The target is RecQ-mediated genome instability protein 1 from Symbiodiniaceae, possibly a single domain of it. The site considered here lies mostly on the helices and connecting loops near its N-terminus.

Target sequence: MSASDAAARLVAVAGSLRLRPAWLDQQRDQIGSNLSVEQAADRLLQRLAVADLRDACDGSLPPHLDRLHDIRVEGQHLLQMLQKVDIANPSAPDDSVEGDFQDGLSEEVSRRQGGRQRPALLKVLLTDGIQAVCGIERRPIAALRQAIPGSKLVLGNRPLLRRGLLLLEPTNVEVA

The starting binder is a 64-residue minibinder: MKSEEKELYRQFKKILEKNNGDREKALREWFKLAFEQFKNDPAALFFALAMIQDFRELFEKELQ

Structure prediction before any mutation:
Amino acid sequence: MSASDAAARLVAVAGSLRLRPAWLDQQRDQIGSNLSVEQAADRLLQRLAVADLRDACDGSLPPHLDRLHDIRVEGQHLLQMLQKVDIANPSAPDDSVEGDFQDGLSEEVSRRQGGRQRPALLKVLLTDGIQAVCGIERRPIAALRQAIPGSKLVLGNRPLLRRGLLLLEPTNVEVA
Amino acid sequence: MKSEEKELYRQFKKILEKNNGDREKALREWFKLAFEQFKNDPAALFFALAMIQDFRELFEKELQ
């Protein structure tokens, strides 16, 4: 990633970025002053990418998201993935559970080798450093499929929040 | 507070008024201007980021 890309991305999230002063001071001391502004921005973003946001950030999301309903989340937010689960295709179903769920589920899972697996549906847990929020993709989102726990993502484009749950579209999430 | 810091704070207050008190929009606009203004001083990036945090603290105290 070039220095100009890093500076542009830092500007894009700067309104919502709440860096902890102690963490920022530490980065300044370690990065030093021998770099251009663009290079320093690149280095800071690299350090954020490997940082735990719970150490680096004072949060940017509206407080108590789990209690909010039917709102749009404004702005861009740097978030960290904490968990990712495919809820459409559980990885290890218990074969001893033979219940009456023979309709859609058994058709997808119990099909031997010719069965049709349901498209993945990801449920994610994201943090801004202070709180965590659960999100569910409404359509496949490449950034969420690429991410692993610890990955940094940018939430934007006014995602819908309902009953404390982010309902995510592909335009809402980008790789940081 | 140095004269440079006083001027940056003054700019922030003007941008905040221009944006009808919208702190997030004002901070984003202010940061973009500060970043462009200080392109020839790499240490100014960290100064601008710290100023944004100070502005939030000062602004919150004024609204109590």

Structures and effects on binding all come from computation, not from experiment. Each design mutates the incumbent, the best binder so far. At first that is the starting sequence, which the model cannot place reliably on the target.

## Design 1: positions 45 and 49

Leucine 45 to tyrosine and leucine 49 to phenylalanine put aromatic rings on the binder's third helix, where neither leucine has a known partner. The design is less likely to bind, by the model, and is dropped. It too lacks a reliable placement, so contacts cannot explain the decline.

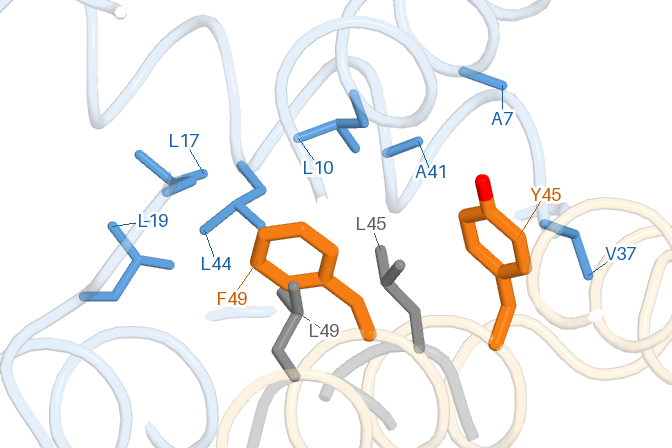
Tyr45 and Phe49 near target Leu10, Leu19 and Leu44, with old side chains gray, new ones orange and target residues blue. Only one of the repeated predictions is pictured each time, with dashes for its possible hydrogen bonds; the discussion ignores those that don't recur across predictions.

## Design 2: positions 35, 40 and 43

Phenylalanine 35 to leucine, in the second helix, comes with asparagine 40 to aspartate in the following loop and alanine 43 to aspartate in the third helix. None has established contacts. Predicted affinity increases greatly, and this becomes the incumbent.

The binder now has a defined pose. Leu35 rests against target Val37, Asp43 grazes target Arg28, and Asp40 has no consistent partner. The smaller side chain at 35 may let the surfaces meet, but the mutations cannot be credited separately.

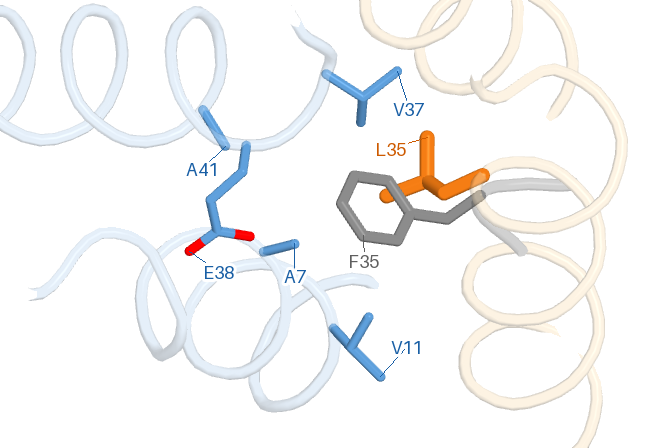
Phenylalanine 35 to leucine, with target Val11, Val37 and Ala41.

## Design 3: positions 24, 44 and 49

The mutations are glutamate 24 to methionine, alanine 44 to glutamate and leucine 49 to valine. Glu24, in the second helix, meets target Gly15, Ala44 brushes target Val37, and Leu49 lies against target Leu19 and Leu24. Predicted binding is much weaker, and the incumbent stays.

The pose is no longer dependable. Valine may fall short of the target leucines, or Glu44 may bring charge too near a nonpolar surface.

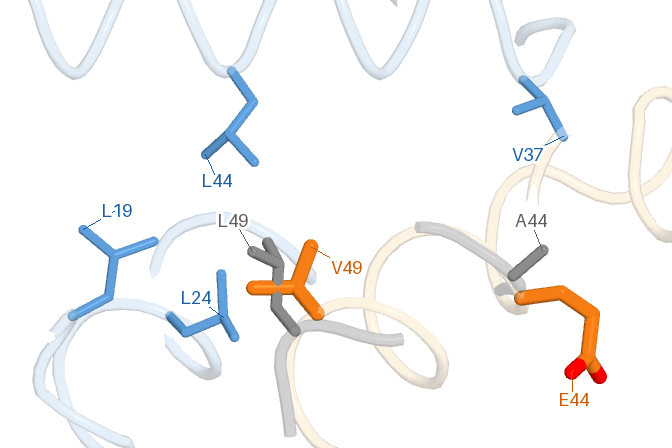
Leucine 49 to valine and alanine 44 to glutamate, with target Leu19, Leu24 and Val37.

## Design 4: position 45

Leucine 45 to alanine trims a side chain that sits against target Ala40 and Ala41. The mutation is predicted to be strongly deleterious and is discarded. It alone is enough to unsettle the pose, which suggests that the binder needs nonpolar bulk to fill the space over these small target residues.

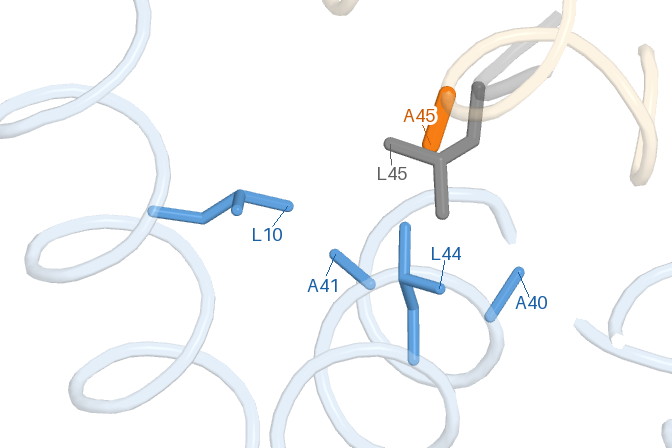
Leucine 45 to alanine, with target Leu10, Ala40, Ala41 and Leu44.

## Design 5: position 24

Glutamate 24 to glutamine removes a charge beside target Gly15 while preserving shape. The design is predicted to bind more tightly and takes over as incumbent.

Gln24 still touches Gly15, and binder Phe46 trades target Gln27 for Ile31. These small shifts do not clearly explain the gain, though a neutral amide is probably easier than a carboxylate to shield from water.

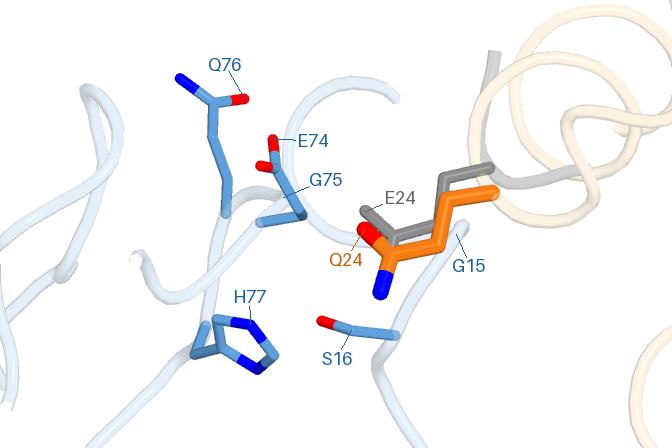
Glutamate 24 to glutamine, with target Gly15, Ser16, Gly75 and Gln76.

## Design 6: positions 27 and 56

Leucine 27 to phenylalanine is paired with arginine 56 to leucine. Leu27 contacts target Gly15. Arg56, on the third helix, hydrogen-bonds to the backbone of target Ala14, Gly15 and Leu17 and lies along target Arg18 despite their shared positive charge. Predicted affinity decreases sharply, so neither mutation is kept.

Phe27 still meets Gly15 and Leu56 still meets Arg18, while binder Phe46 adds target Gln27 and Leu44. The backbone hydrogen bonds are gone, however. They probably matter because the end of a target helix exposes carbonyls that arginine can satisfy and leucine cannot.

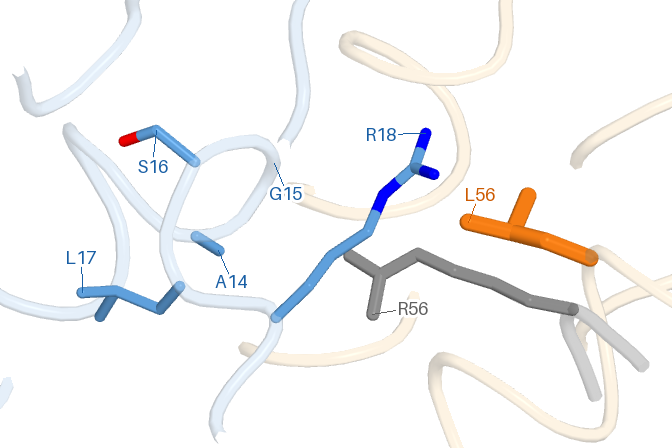
Arginine 56 to leucine, with target Ala14, Gly15, Leu17 and Arg18.

## Design 7: positions 31 and 50

This design combines phenylalanine 31 to methionine with alanine 50 to leucine. Phe31 covers target Leu10, Val11 and Ala14, and Ala50 just reaches target Leu24. By the model it is far less likely to bind, and the incumbent holds.

No trustworthy pose remains. Flexible methionine may replace the flat ring poorly, or Leu50 may crowd the interface.

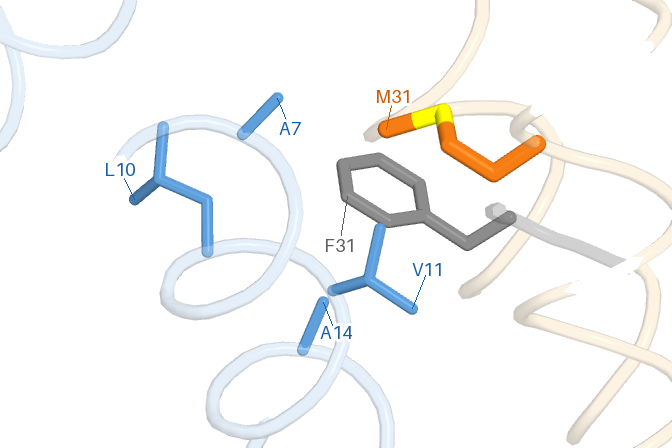
Phenylalanine 31 to methionine, with target Leu10, Val11 and Ala14.

## Design 8: positions 27 and 42

Leucine 27 to valine shortens the side chain on target Gly15, and proline 42 to alanine changes the residue next to target Ser33. Predicted binding is stronger, and both mutations carry forward.

Val27 touches target Ala14 as well as Gly15. Ala42 keeps Ser33 and forms a main-chain hydrogen bond with target Leu35, plausibly using the amide hydrogen that proline lacks. Binder Gln24 now reaches target Gly75 and Gln76, hydrogen-bonding to the latter's backbone, while binder Leu49 leaves target Leu19. Either mutation could drive the gain.

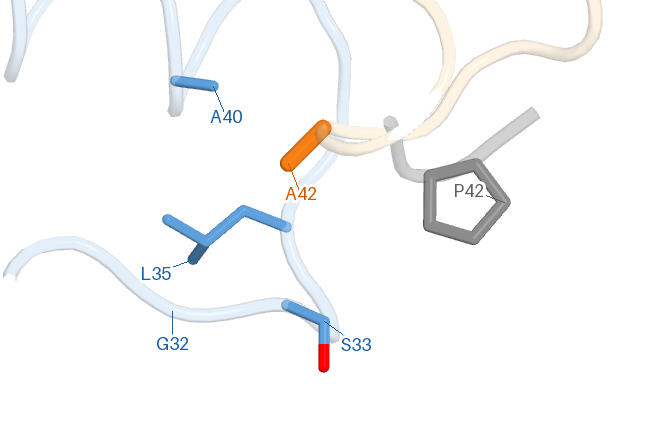
Proline 42 to alanine, with target Gly32, Ser33 and Leu35.

## Design 9: positions 39 and 46

Lysine 39 to isoleucine alters a loop residue that skims target Val37. Phenylalanine 46 to isoleucine replaces a ring set among target Leu24, Gln27, Arg28 and Ile31. The design is predicted to bind much more weakly and is set aside.

Ile39 remains marginal. Ile46 holds only Leu24 and Arg28, and binder Gln24 loses target Ser16. Isoleucine likely cannot span the patch that the ring covers.

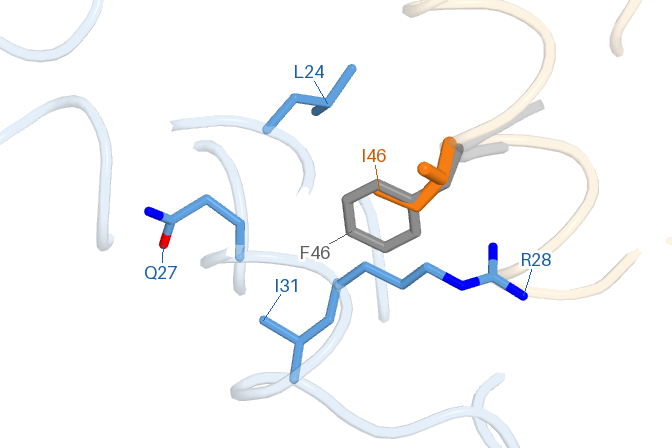
Phenylalanine 46 to isoleucine, with target Leu24, Gln27, Arg28 and Ile31.

## Design 10: positions 45 and 60

Here the mutations are leucine 45 to phenylalanine and glutamate 60 to aspartate. Leu45 contacts target Leu10, Ala40 and Ala41, and Glu60 forms a salt bridge with target Arg18. Predicted affinity decreases, leaving the incumbent in place.

Phe45 adds target Val37 and Leu44, Asp60 keeps the salt bridge, and binder Gln53 gains a hydrogen bond to the backbone of target Leu19. The contacts do not account for the loss, though a rigid ring may fit awkwardly at 45.

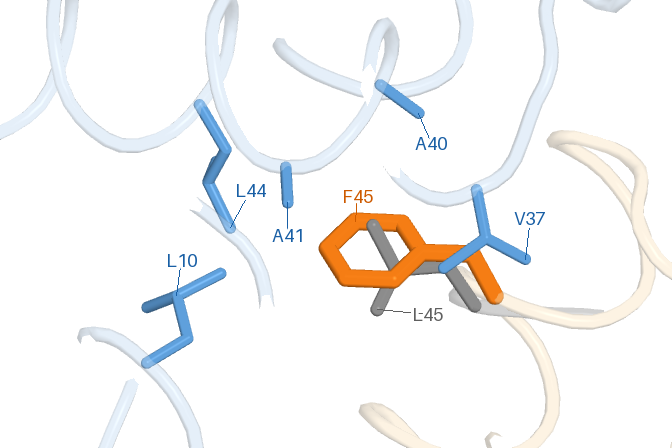
Leucine 45 to phenylalanine, with target Leu10, Val37, Ala41 and Leu44.

## Design 11: positions 27, 31 and 43

Valine 27 to lysine, phenylalanine 31 to leucine and aspartate 43 to glutamine come together. Val27 touches target Ala14 and Gly15, Phe31 covers target Leu10, Val11 and Ala14, and Asp43 now has a salt bridge with target Arg28. The combination is predicted to be highly deleterious and is not retained.

Lys27 loses Ala14 and brings positive charge near target Arg18. Leu31 keeps only Val11, and Gln43 meets target Ser33 in place of the salt bridge. Backbone hydrogen bonds also rearrange, with binder Asp40 losing its bond to target Val37. Repulsion, reduced nonpolar cover and the missing ion pair may all contribute.

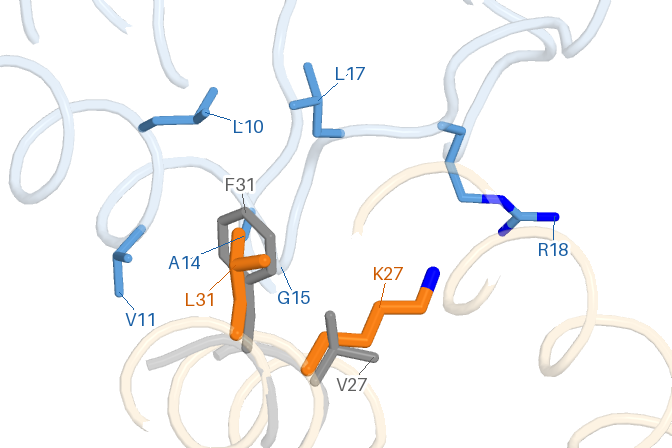
Phenylalanine 31 to leucine and valine 27 to lysine, with target Val11, Ala14, Gly15 and Arg18.

## Design 12: positions 55 and 56

Phenylalanine 55 to leucine affects a residue with no regular target partner, while arginine 56 to glutamine replaces the donor to the backbone of target Ala14, Gly15 and Leu17. Predicted binding is weaker, and the incumbent stands.

Leu55 likewise makes no lasting contact. Gln56 hydrogen-bonds to target Arg18 but gives up the backbone bonds. As in design 6, those bonds seem to be worth more than relief from charge repulsion.

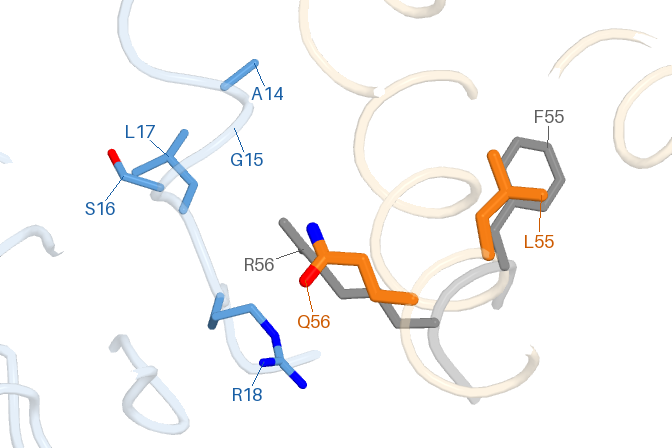
Arginine 56 to glutamine and phenylalanine 55 to leucine, with target Ala14, Gly15, Leu17 and Arg18.

## Design 13: positions 24 and 32

Glutamine 24 to glutamate is combined with lysine 32 to alanine. Gln24 contacts target Gly15, Ser16, Gly75 and Gln76, and Lys32 leans on target Val11. The model rates this design less likely to bind, so it is dropped.

Ala32 still touches Val11, but Glu24 retains only Gly15 and loses the hydrogen bond to the Gln76 backbone. Together with design 5, this suggests a preference for the amide, which can donate a hydrogen bond where a carboxylate cannot.

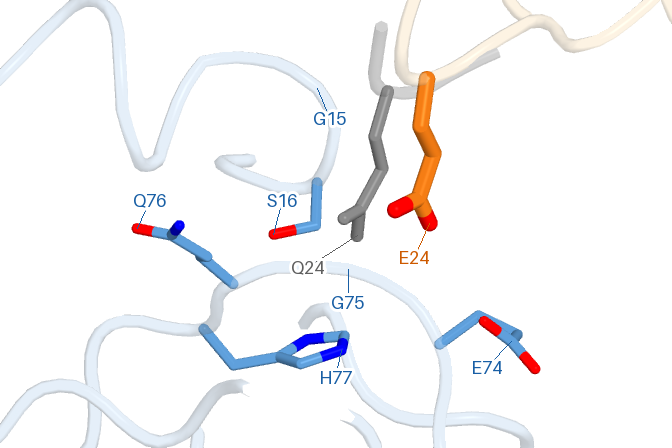
Glutamine 24 to glutamate, with target Gly15, Ser16, Gly75 and Gln76.

## Design 14: positions 46 and 60

Phenylalanine 46 to tryptophan enlarges the ring on target Leu24, Gln27, Arg28 and Ile31, and glutamate 60 to tryptophan replaces the salt-bridge partner of target Arg18. The design is predicted to bind more weakly and does not displace the incumbent.

Trp46 loses Gln27 but hydrogen-bonds to the backbone of target Gly32. Trp60 hardly reaches Arg18, and binder Leu45 leaves target Leu10. The lost salt bridge is a plausible cause, although the larger ring at 46 may also shift the binder.

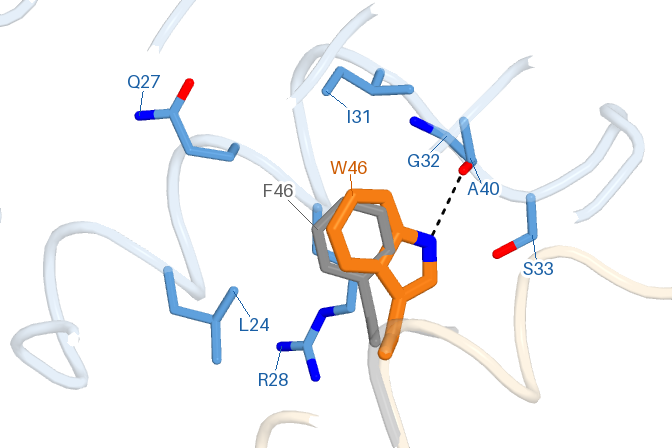
Phenylalanine 46 to tryptophan, with target Leu24, Arg28, Ile31 and Gly32.

## Design 15: positions 42 and 53

Alanine 42 to leucine accompanies glutamine 53 to valine. Ala42 touches target Ser33 and bonds to the backbone of target Leu35, while Gln53 only brushes target Arg18, Leu19, Pro21 and Asp58. Predicted affinity decreases greatly, and both mutations are discarded.

Leu42 keeps Ser33 but loses the main-chain bond, and binder Leu35 and Asp40 both let go of target Val37. Val53 merely grazes Arg18 and Leu19. Bulk at 42 may push the binder away from the target loop.

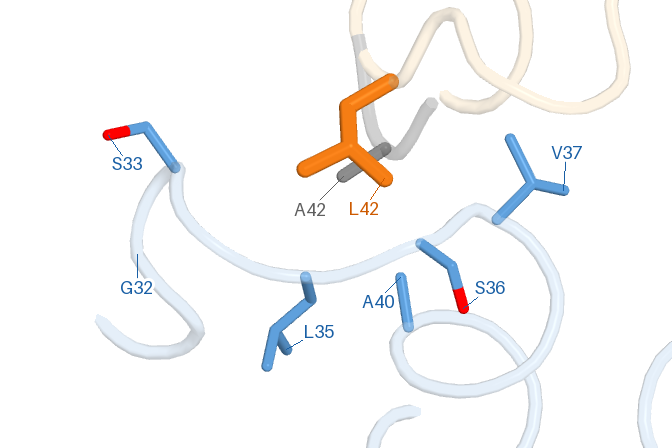
Alanine 42 to leucine, with target Ser33, Leu35 and Val37.

## Design 16: positions 45 and 53

Leucine 45 to methionine changes the residue on target Leu10, Ala40 and Ala41, and glutamine 53 to isoleucine changes the one loosely facing target Pro21 and its neighbours. The pair is predicted to be beneficial, giving a new incumbent.

Met45 keeps leucine's partners and extends to target Leu44, while Ile53 settles against Pro21. Methionine probably adds reach without a ring's rigidity, and isoleucine offers proline a nonpolar surface that the shorter valine misses. Their separate contributions are unknown.

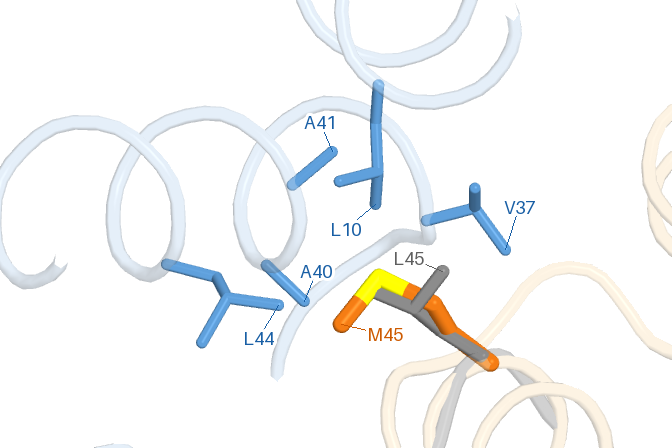
Leucine 45 to methionine, with target Leu10, Ala40, Ala41 and Leu44.

## Design 17: positions 28, 35 and 41

The mutations are arginine 28 to lysine, leucine 35 to proline and aspartate 41 to glutamate. Binder Arg28 lies on target Val11 and Ala12, binder Leu35 meets target Val37, and Asp41 skims target Leu35, Ser36 and Val37. Predicted binding is far weaker, and the incumbent is unchanged.

The model can no longer position the binder with confidence. Proline is the likeliest cause, since it tends to disrupt helices, but it is not tested alone.

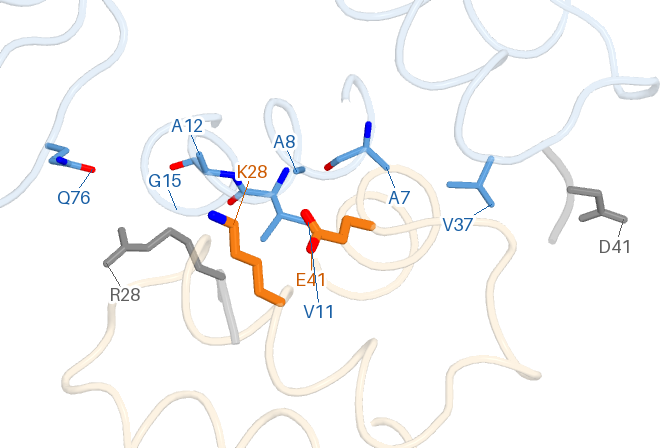
Arginine 28 to lysine and aspartate 41 to glutamate, laid onto the earlier design's pose, with target Val11, Ala12 and Val37.

## What the target wants

Design 16 is the best overall, with a confidently modelled interface and much stronger predicted binding than the start. It carries Gln24, Val27, Leu35, Asp40, Ala42, Asp43, Met45 and Ile53.

Its sequence: MKSEEKELYRQFKKILEKNNGDRQKAVREWFKLALEQFKDDADAMFFALAMIIDFRELFEKELQ

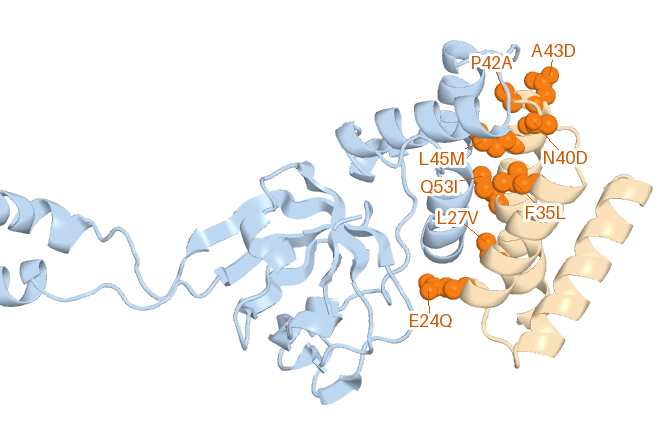
The whole final complex, with the target pale blue, the binder pale orange and side chains that differ from the start as orange spheres.

The predictions favor a nonpolar centre on the binder's second and third helices. Phe31 covers target Leu10, Val11 and Ala14, and Phe46 spans target Leu24 to Ile31. Position 45 suits a long, flexible side chain over target Ala40 and Ala41. Leu35, Leu49 and Ile53 supply aliphatic contacts to target Val37, Leu24 and Pro21 respectively, and small residues suit the close approaches at 27 and 42.

Around this centre, they favor polar groups that meet the target's backbone: a neutral amide at 24 for Gln76, Asp40 for Val37, the main chain of Ala42 for Leu35, and Arg56 for Ala14, Gly15 and Leu17. Binder Glu60 pairs with target Arg18.

The predictions argue against alanine at 45 and glutamate at 24, each compared in isolation. From combined mutations, and so with less certainty, they also disfavor rings at 45, replacing Phe31, Phe46 or Arg56, bulk at 27 or 42, positive charge at 27 and proline at 35.